Binder design against the sorbose-specific phosphotransferase enzyme IIB component

The target is the sorbose-specific phosphotransferase enzyme IIB component from Bacillota.

Target sequence: MGKVSLARIDERLIHGQVMTNLSKKSGANSIFIVDDVVAKDAFMTSIFKSAGSRTGLKVKILTLSDAIREWNENKFEDNSCILLTRTIKTMYELVKGGCVIEELNLGGIAKKPGTTSIINSVAITADECAMLVELRDIYGVKNIYFQSIPSNKAVDLKSAEKKF

Starting minibinder: GEEELRRLVDRAYEAFRRAWLEQGYPREPIDPERVREAYRAAIEAFDDGWTLEELVKLGMDAYRAYAEEYERRAREAQ

Nothing here is measured: all structures and effects on binding are computed predictions.

The first variant makes the binder edit Glu44→Arg in helix 2, where glutamate only grazes target Arg12. Predicted affinity is essentially unchanged, so the starting design remains the parent sequence, the one on which further edits are made. The arginine forms a backbone hydrogen bond with target Arg12, to no evident benefit.

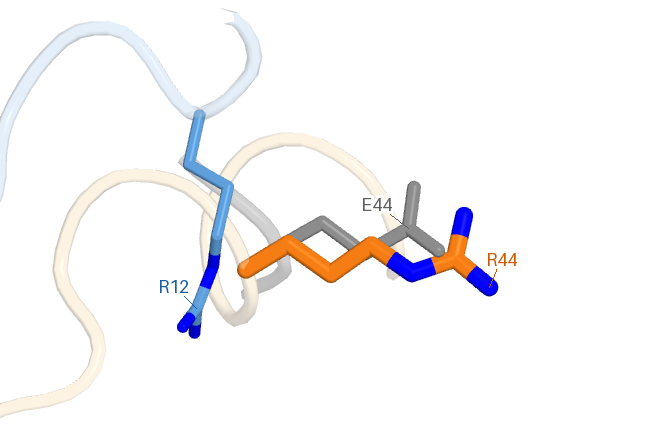
Glu44→Arg beside target Arg12, with the old side chain gray, the new one orange and target residues blue. Here and below, any dashes link polar atoms that lie close in one sampled model; the text counts only contacts that most of the models share.

Ala38→Val enlarges a helix 2 residue nestled against target Phe43, Met44 and Ile47. The edit is predicted to diminish binding and is dropped. No reliable pose emerges, possibly because a branched side chain cannot fit this close to the target.

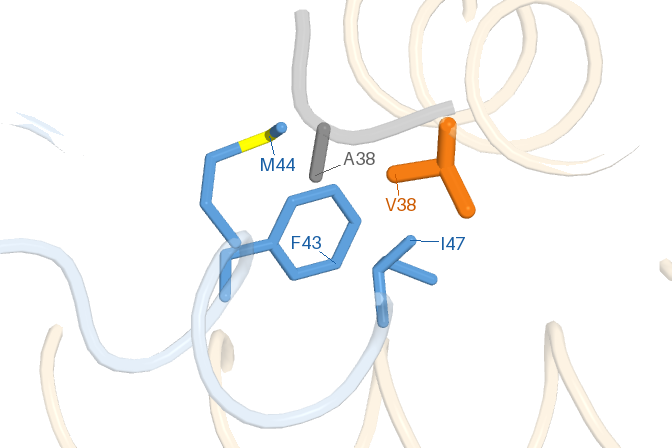
Ala38→Val with target Phe43, Met44 and Ile47.

In helix 3, Met60→Phe replaces a residue with no consistent target contact. Predicted binding holds level, and the parent sequence stays. Phenylalanine does not engage the target either, which probably explains the indifference.

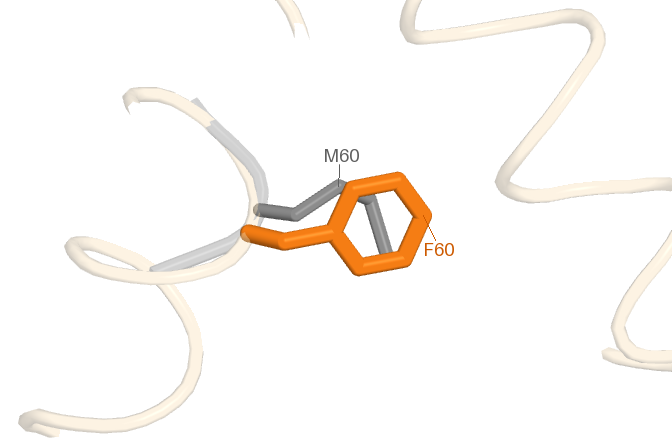
Met60→Phe, with no target residue near enough to draw.

Ala41→Ile alters a helix 2 residue resting on target Phe48. Predicted affinity increases, and this variant becomes the parent sequence. Isoleucine meets the same ring and likely buries more of its hydrophobic surface, although binder Ala62 loses target Ser46 and binder Tyr63 loosens from target Phe43.

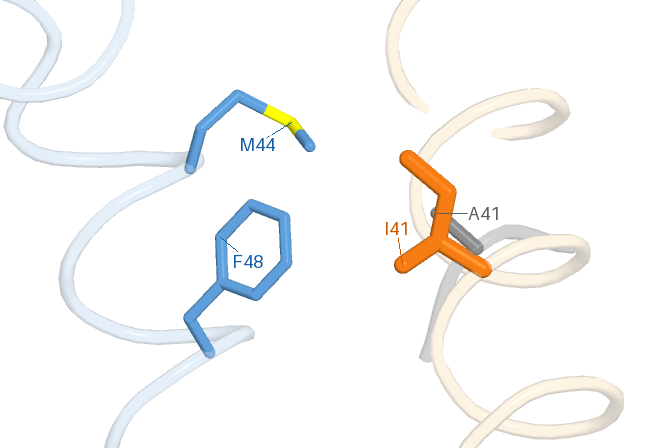
Ala41→Ile with target Met44 and Phe48, the old binder overlaid on the new pose.

The next variant combines Val35→Leu, Ala45→Leu and Glu69→Asn, at positions touching target Phe43, Ile14 and Ala42, respectively. Together they are predicted to destabilize the complex, and none is kept. Both leucines retain those partners, and binder Leu45 adds a backbone hydrogen bond with target Gly16, but binder Asn69 loses contact. That loss or the added bulk could be responsible.

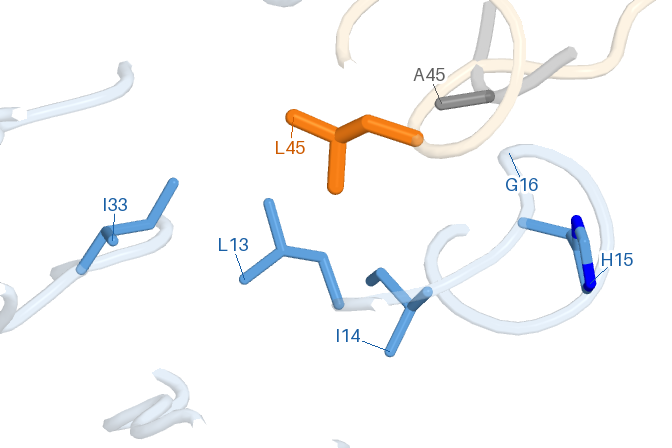
Ala45→Leu with target Leu13, Ile14, His15, Gly16 and Ile33.

Glu44→Arg is tried on the current parent sequence, where the glutamate forms a salt bridge with target Arg12. Predicted affinity decreases, so glutamate stays. The new arginine only brushes target Arg12, suggesting that a charge pair is lost without compensation.

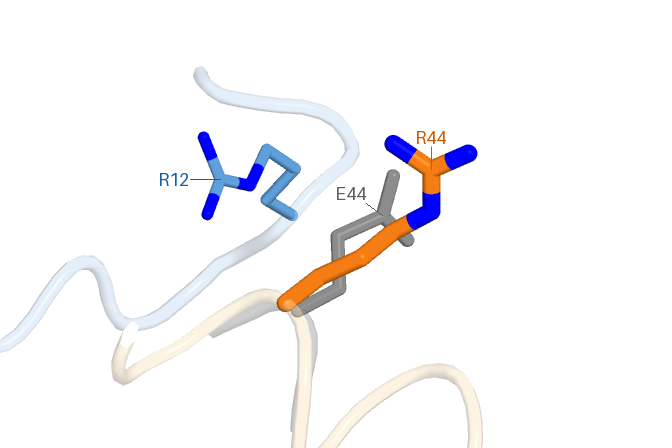
Glu44→Arg with target Arg12, the old binder overlaid on the new pose.

Ala45→Ile changes the helix 2 residue lying against target Ile14. This is predicted to diminish binding sharply and is discarded. The variant has no dependable pose; crowding against the target loop is plausible and would also fit the earlier leucine variant.

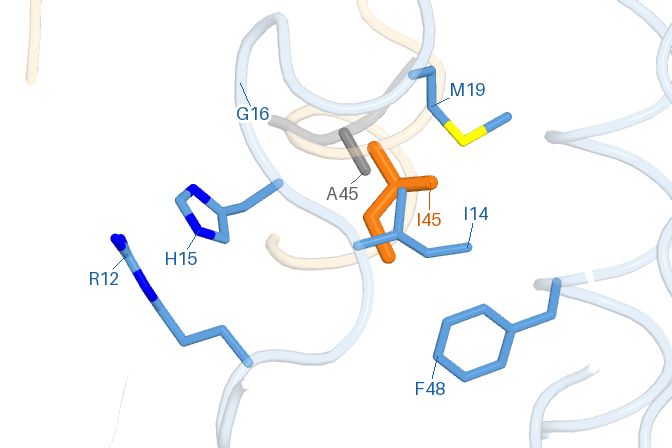
Ala45→Ile overlaid on the parent pose, with target residues including Ile14, Gly16 and Phe48.

Ala62→Met lengthens a helix 3 side chain that contacts target Phe43 and Ile47. The edit is predicted to destabilize the complex and is not retained. Methionine keeps both partners, and binder Asp48 gains a salt bridge with target Arg54. However, binder Ile30, Ala38 and Leu58 lose target Phe43, Met44 and Ile47, respectively, as though the longer chain props the surfaces apart.

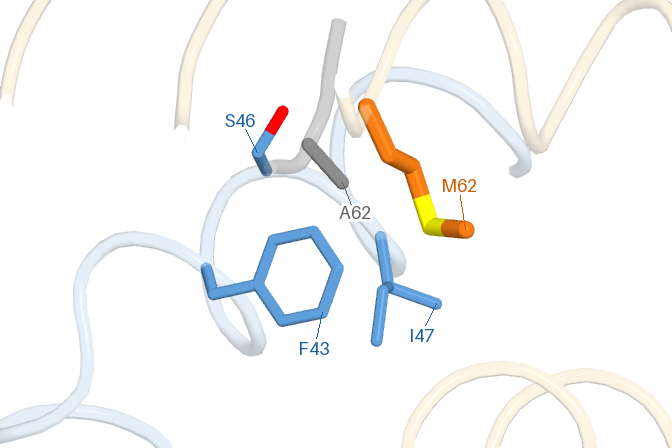
Ala62→Met with target Phe43, Ser46 and Ile47.

Phe46→Thr removes a ring in a binder loop that touches target Ile14, Met19, Ala51 and Gly52. It is predicted to boost binding and joins the parent sequence. Threonine lies against target Arg54 and Thr55 instead, while binder Asp48 forms a salt bridge with that arginine. The smaller, polar residue may let the loop settle against this more polar patch.

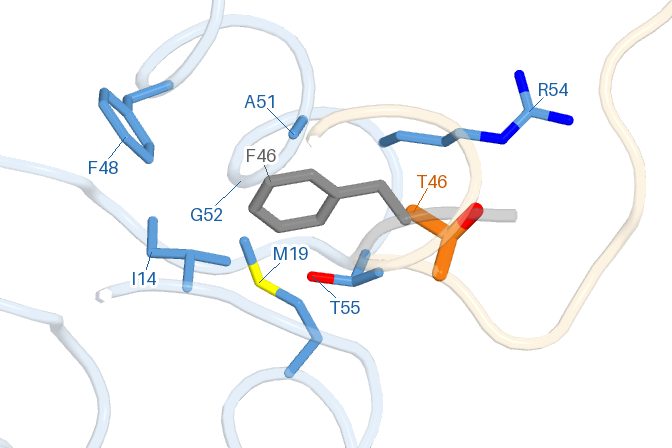
Phe46→Thr with target residues including Ile14, Met19, Ala51, Arg54 and Thr55.

Glu44→Arg now replaces a glutamate that has both a salt bridge to target Arg12 and a backbone hydrogen bond with target Gly16. Predicted affinity decreases steeply, and the parent sequence stands. No trustworthy pose is found; exchanging attraction for repulsion may unsettle this end of the helix.

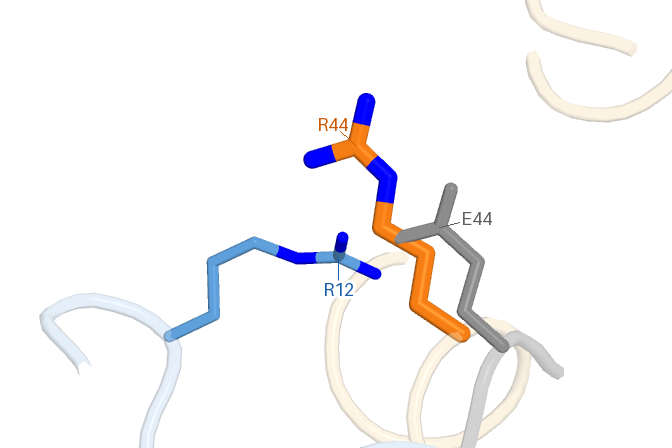
Glu44→Arg overlaid on the parent pose, with target Arg12.

Ile41→Ala, Leu58→Ile and Arg73→Trp come together. The old residues respectively touch target Phe48, touch target Ile47 and hydrogen-bond to the backbone of target Lys40. The set is predicted to destabilize the complex severely and is rejected. With no reliable pose, the cause cannot be assigned, though the first edit reverses an earlier gain.

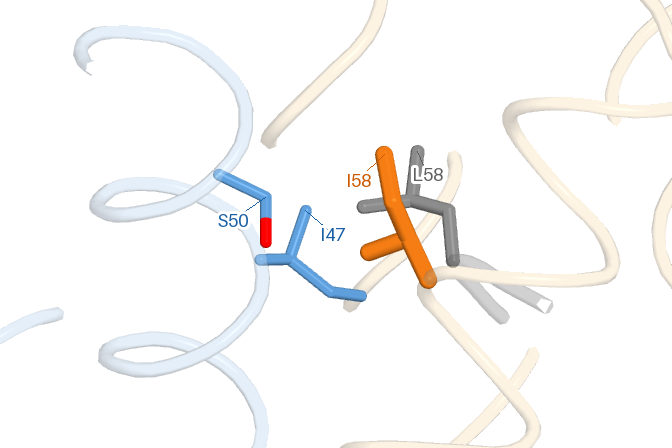
Leu58→Ile with target Ile47 and Ser50.

Another variant joins Ile41→Val, Thr46→Phe and Tyr70→Glu. The isoleucine contacts target Phe48, the threonine meets target Arg54 and Thr55, and the tyrosine has no regular partner. Predicted affinity decreases, and all three are set aside. Valine touches target Met44 and Phe48, phenylalanine returns to the patch around target Ile14, and glutamate stays unengaged. Binder Gly49 loses its backbone hydrogen bond to target Arg54. Trimming one earlier gain and undoing another probably outweighs some added packing elsewhere.

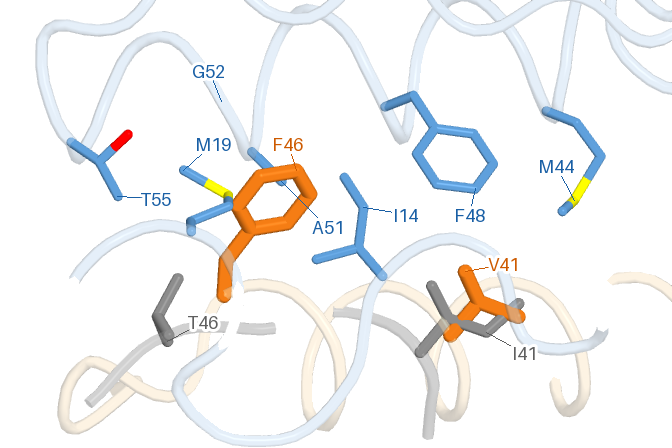
Thr46→Phe and Ile41→Val with target residues including Ile14, Met44, Phe48 and Ala51.

Ile41→Lys, Ala62→Val and Tyr63→Leu affect both contacting helices. The isoleucine sits on target Phe48, the alanine on target Phe43 and Ile47, and the tyrosine skims target Phe43. These edits are predicted to diminish binding greatly and are dropped. No convincing pose results. A charge on a hydrophobic patch and bulk in a tight space are both reasonable suspects.

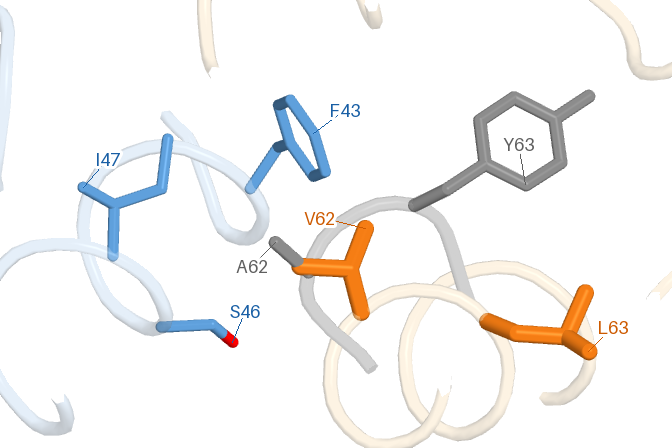
Ala62→Val and Tyr63→Leu with target Phe43, Ser46 and Ile47.

Tyr63→Gln alone replaces the ring that skims target Phe43. Predicted affinity stays about the same, and the parent sequence keeps tyrosine. Glutamine makes equally faint contact, so the ring seems to contribute little.

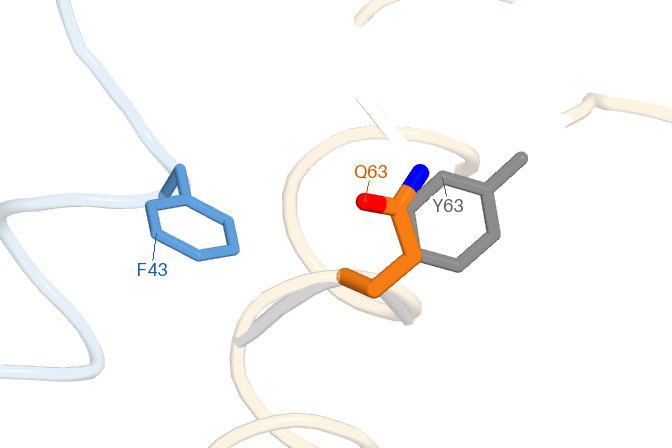
Tyr63→Gln with target Phe43.

Ala38→Gly, Glu44→Arg and Glu69→Gln are combined next. Binder Ala38 lies against target Phe43, Met44 and Ile47, binder Glu44 bonds with target Arg12 and Gly16, and binder Glu69 touches target Ala42. The combination is predicted to stabilize the complex and becomes the parent sequence.

Glycine makes only light contact, while binder Arg34, Ile41 and Trp50 gain packing on target Phe43, Ile47 and Ala51, respectively, and binder Thr46 loses target Arg54. The new arginine keeps the backbone bond but lacks the salt bridge. Glutamine, whose amide can donate hydrogen bonds, adds them to the backbone of target Lys40 and Ala42. These bonds and a closer-seated helix may offset the lost charge pair, but no single edit can be credited.

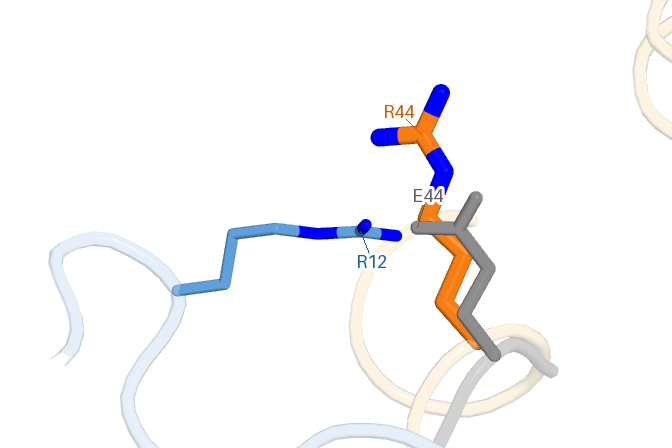
Glu44→Arg with target Arg12.

Ala65→Glu puts a charge where helix 3 meets target Ala42. A large decrease in predicted affinity follows, and alanine stays. Glutamate hardly touches that partner, binder Gln69 and Arg73 lose their hydrogen bonds to target Lys40, and binder Tyr63 gains target Phe43 as binder Ile30 loses it. The larger, charged group likely displaces this end of the helix.

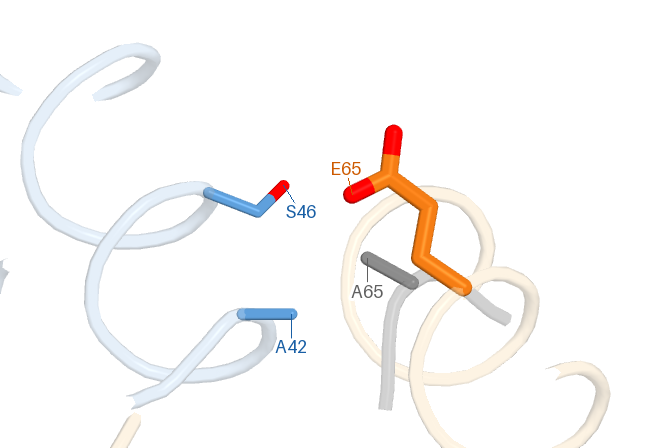
Ala65→Glu with target Ala42 and Ser46.

Ala62→Trp revisits the alanine facing target Phe43 and Ile47. It is predicted to destabilize the complex markedly and is not kept. Tryptophan retains both partners, reaches target Ser46 and hydrogen-bonds to target Ser50. Contacts shift elsewhere, with some gained but binder Ile30, Ala45 and Trp50 losing target Phe43, Ile14 and Ala51, respectively. As with methionine, bulk here appears to disturb the wider fit.

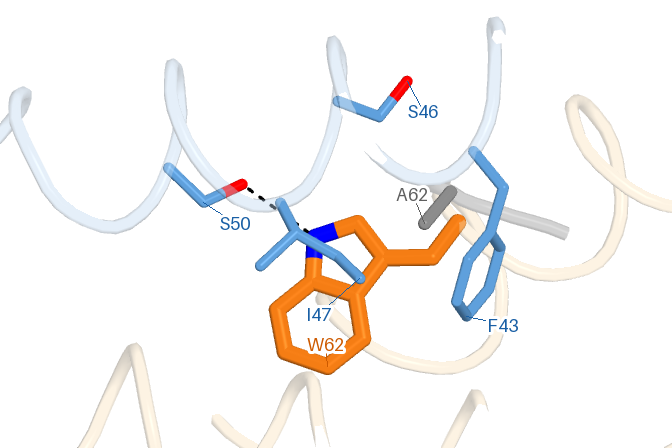
Ala62→Trp with target Phe43, Ser46, Ile47 and Ser50.

Ala42→Val enlarges a binder helix 2 residue in glancing contact with target Ile47 and Ala51. The edit is predicted to diminish binding, leaving the parent sequence unchanged. Valine presses against both, but binder Leu58 and Trp50 lose their respective contacts with them, suggesting that it displaces useful packing.

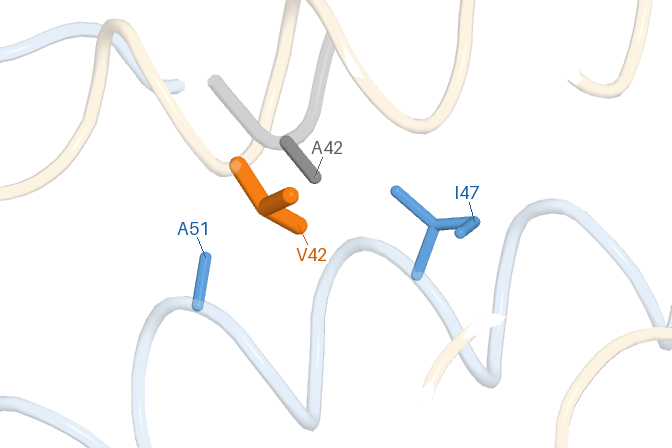
Binder Ala42→Val with target Ile47 and Ala51.

The best design carries Ala38→Gly, Ala41→Ile, Glu44→Arg, Phe46→Thr and Glu69→Gln, and its predicted binding is far stronger than that of the start.

Final sequence: GEEELRRLVDRAYEAFRRAWLEQGYPREPIDPERVREGYRIAIRATDDGWTLEELVKLGMDAYRAYAEQYERRAREAQ

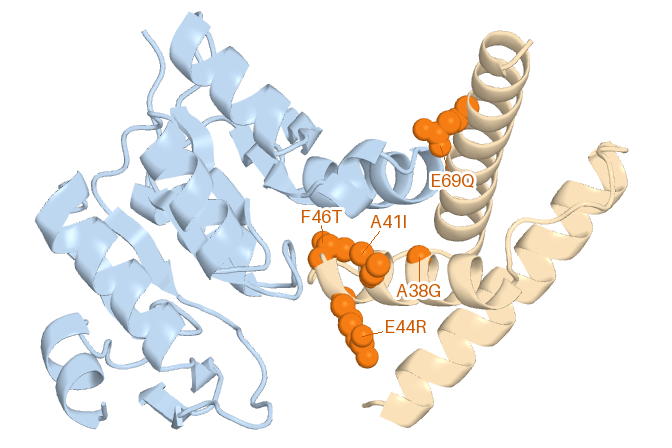
The final complex, with the target pale blue, the binder pale orange and side chains that differ from the start as orange spheres.

The predictions favor a binder that closely covers the hydrophobic target helix bearing Phe43, Ile47 and Phe48. Binder Ile30, Val35, Ile41, Trp50, Leu58 and Tyr66 supply nonpolar packing along it. Single edits support isoleucine over alanine at binder position 41, and small, polar threonine over phenylalanine at 46.

Around this core, the modelled complex uses salt bridges from binder Arg34 to target Asp41 and from binder Glu54 to target Arg54. Binder Gln69 and Arg73 donate hydrogen bonds to the backbone around target Lys40, and binder positions 44, 45 and 47 hold the target loop at Gly16 and Gln17. Where binder Glu44 pairs with target Arg12, arginine is favored in its place only alongside binder Gly38 and Gln69.

Binder positions 60 and 63 tolerate the single edits tried. The predictions favor keeping binder positions 38, 42, 45, 62 and 65 small, and avoiding bulk that wins a local contact at the expense of the surrounding fit.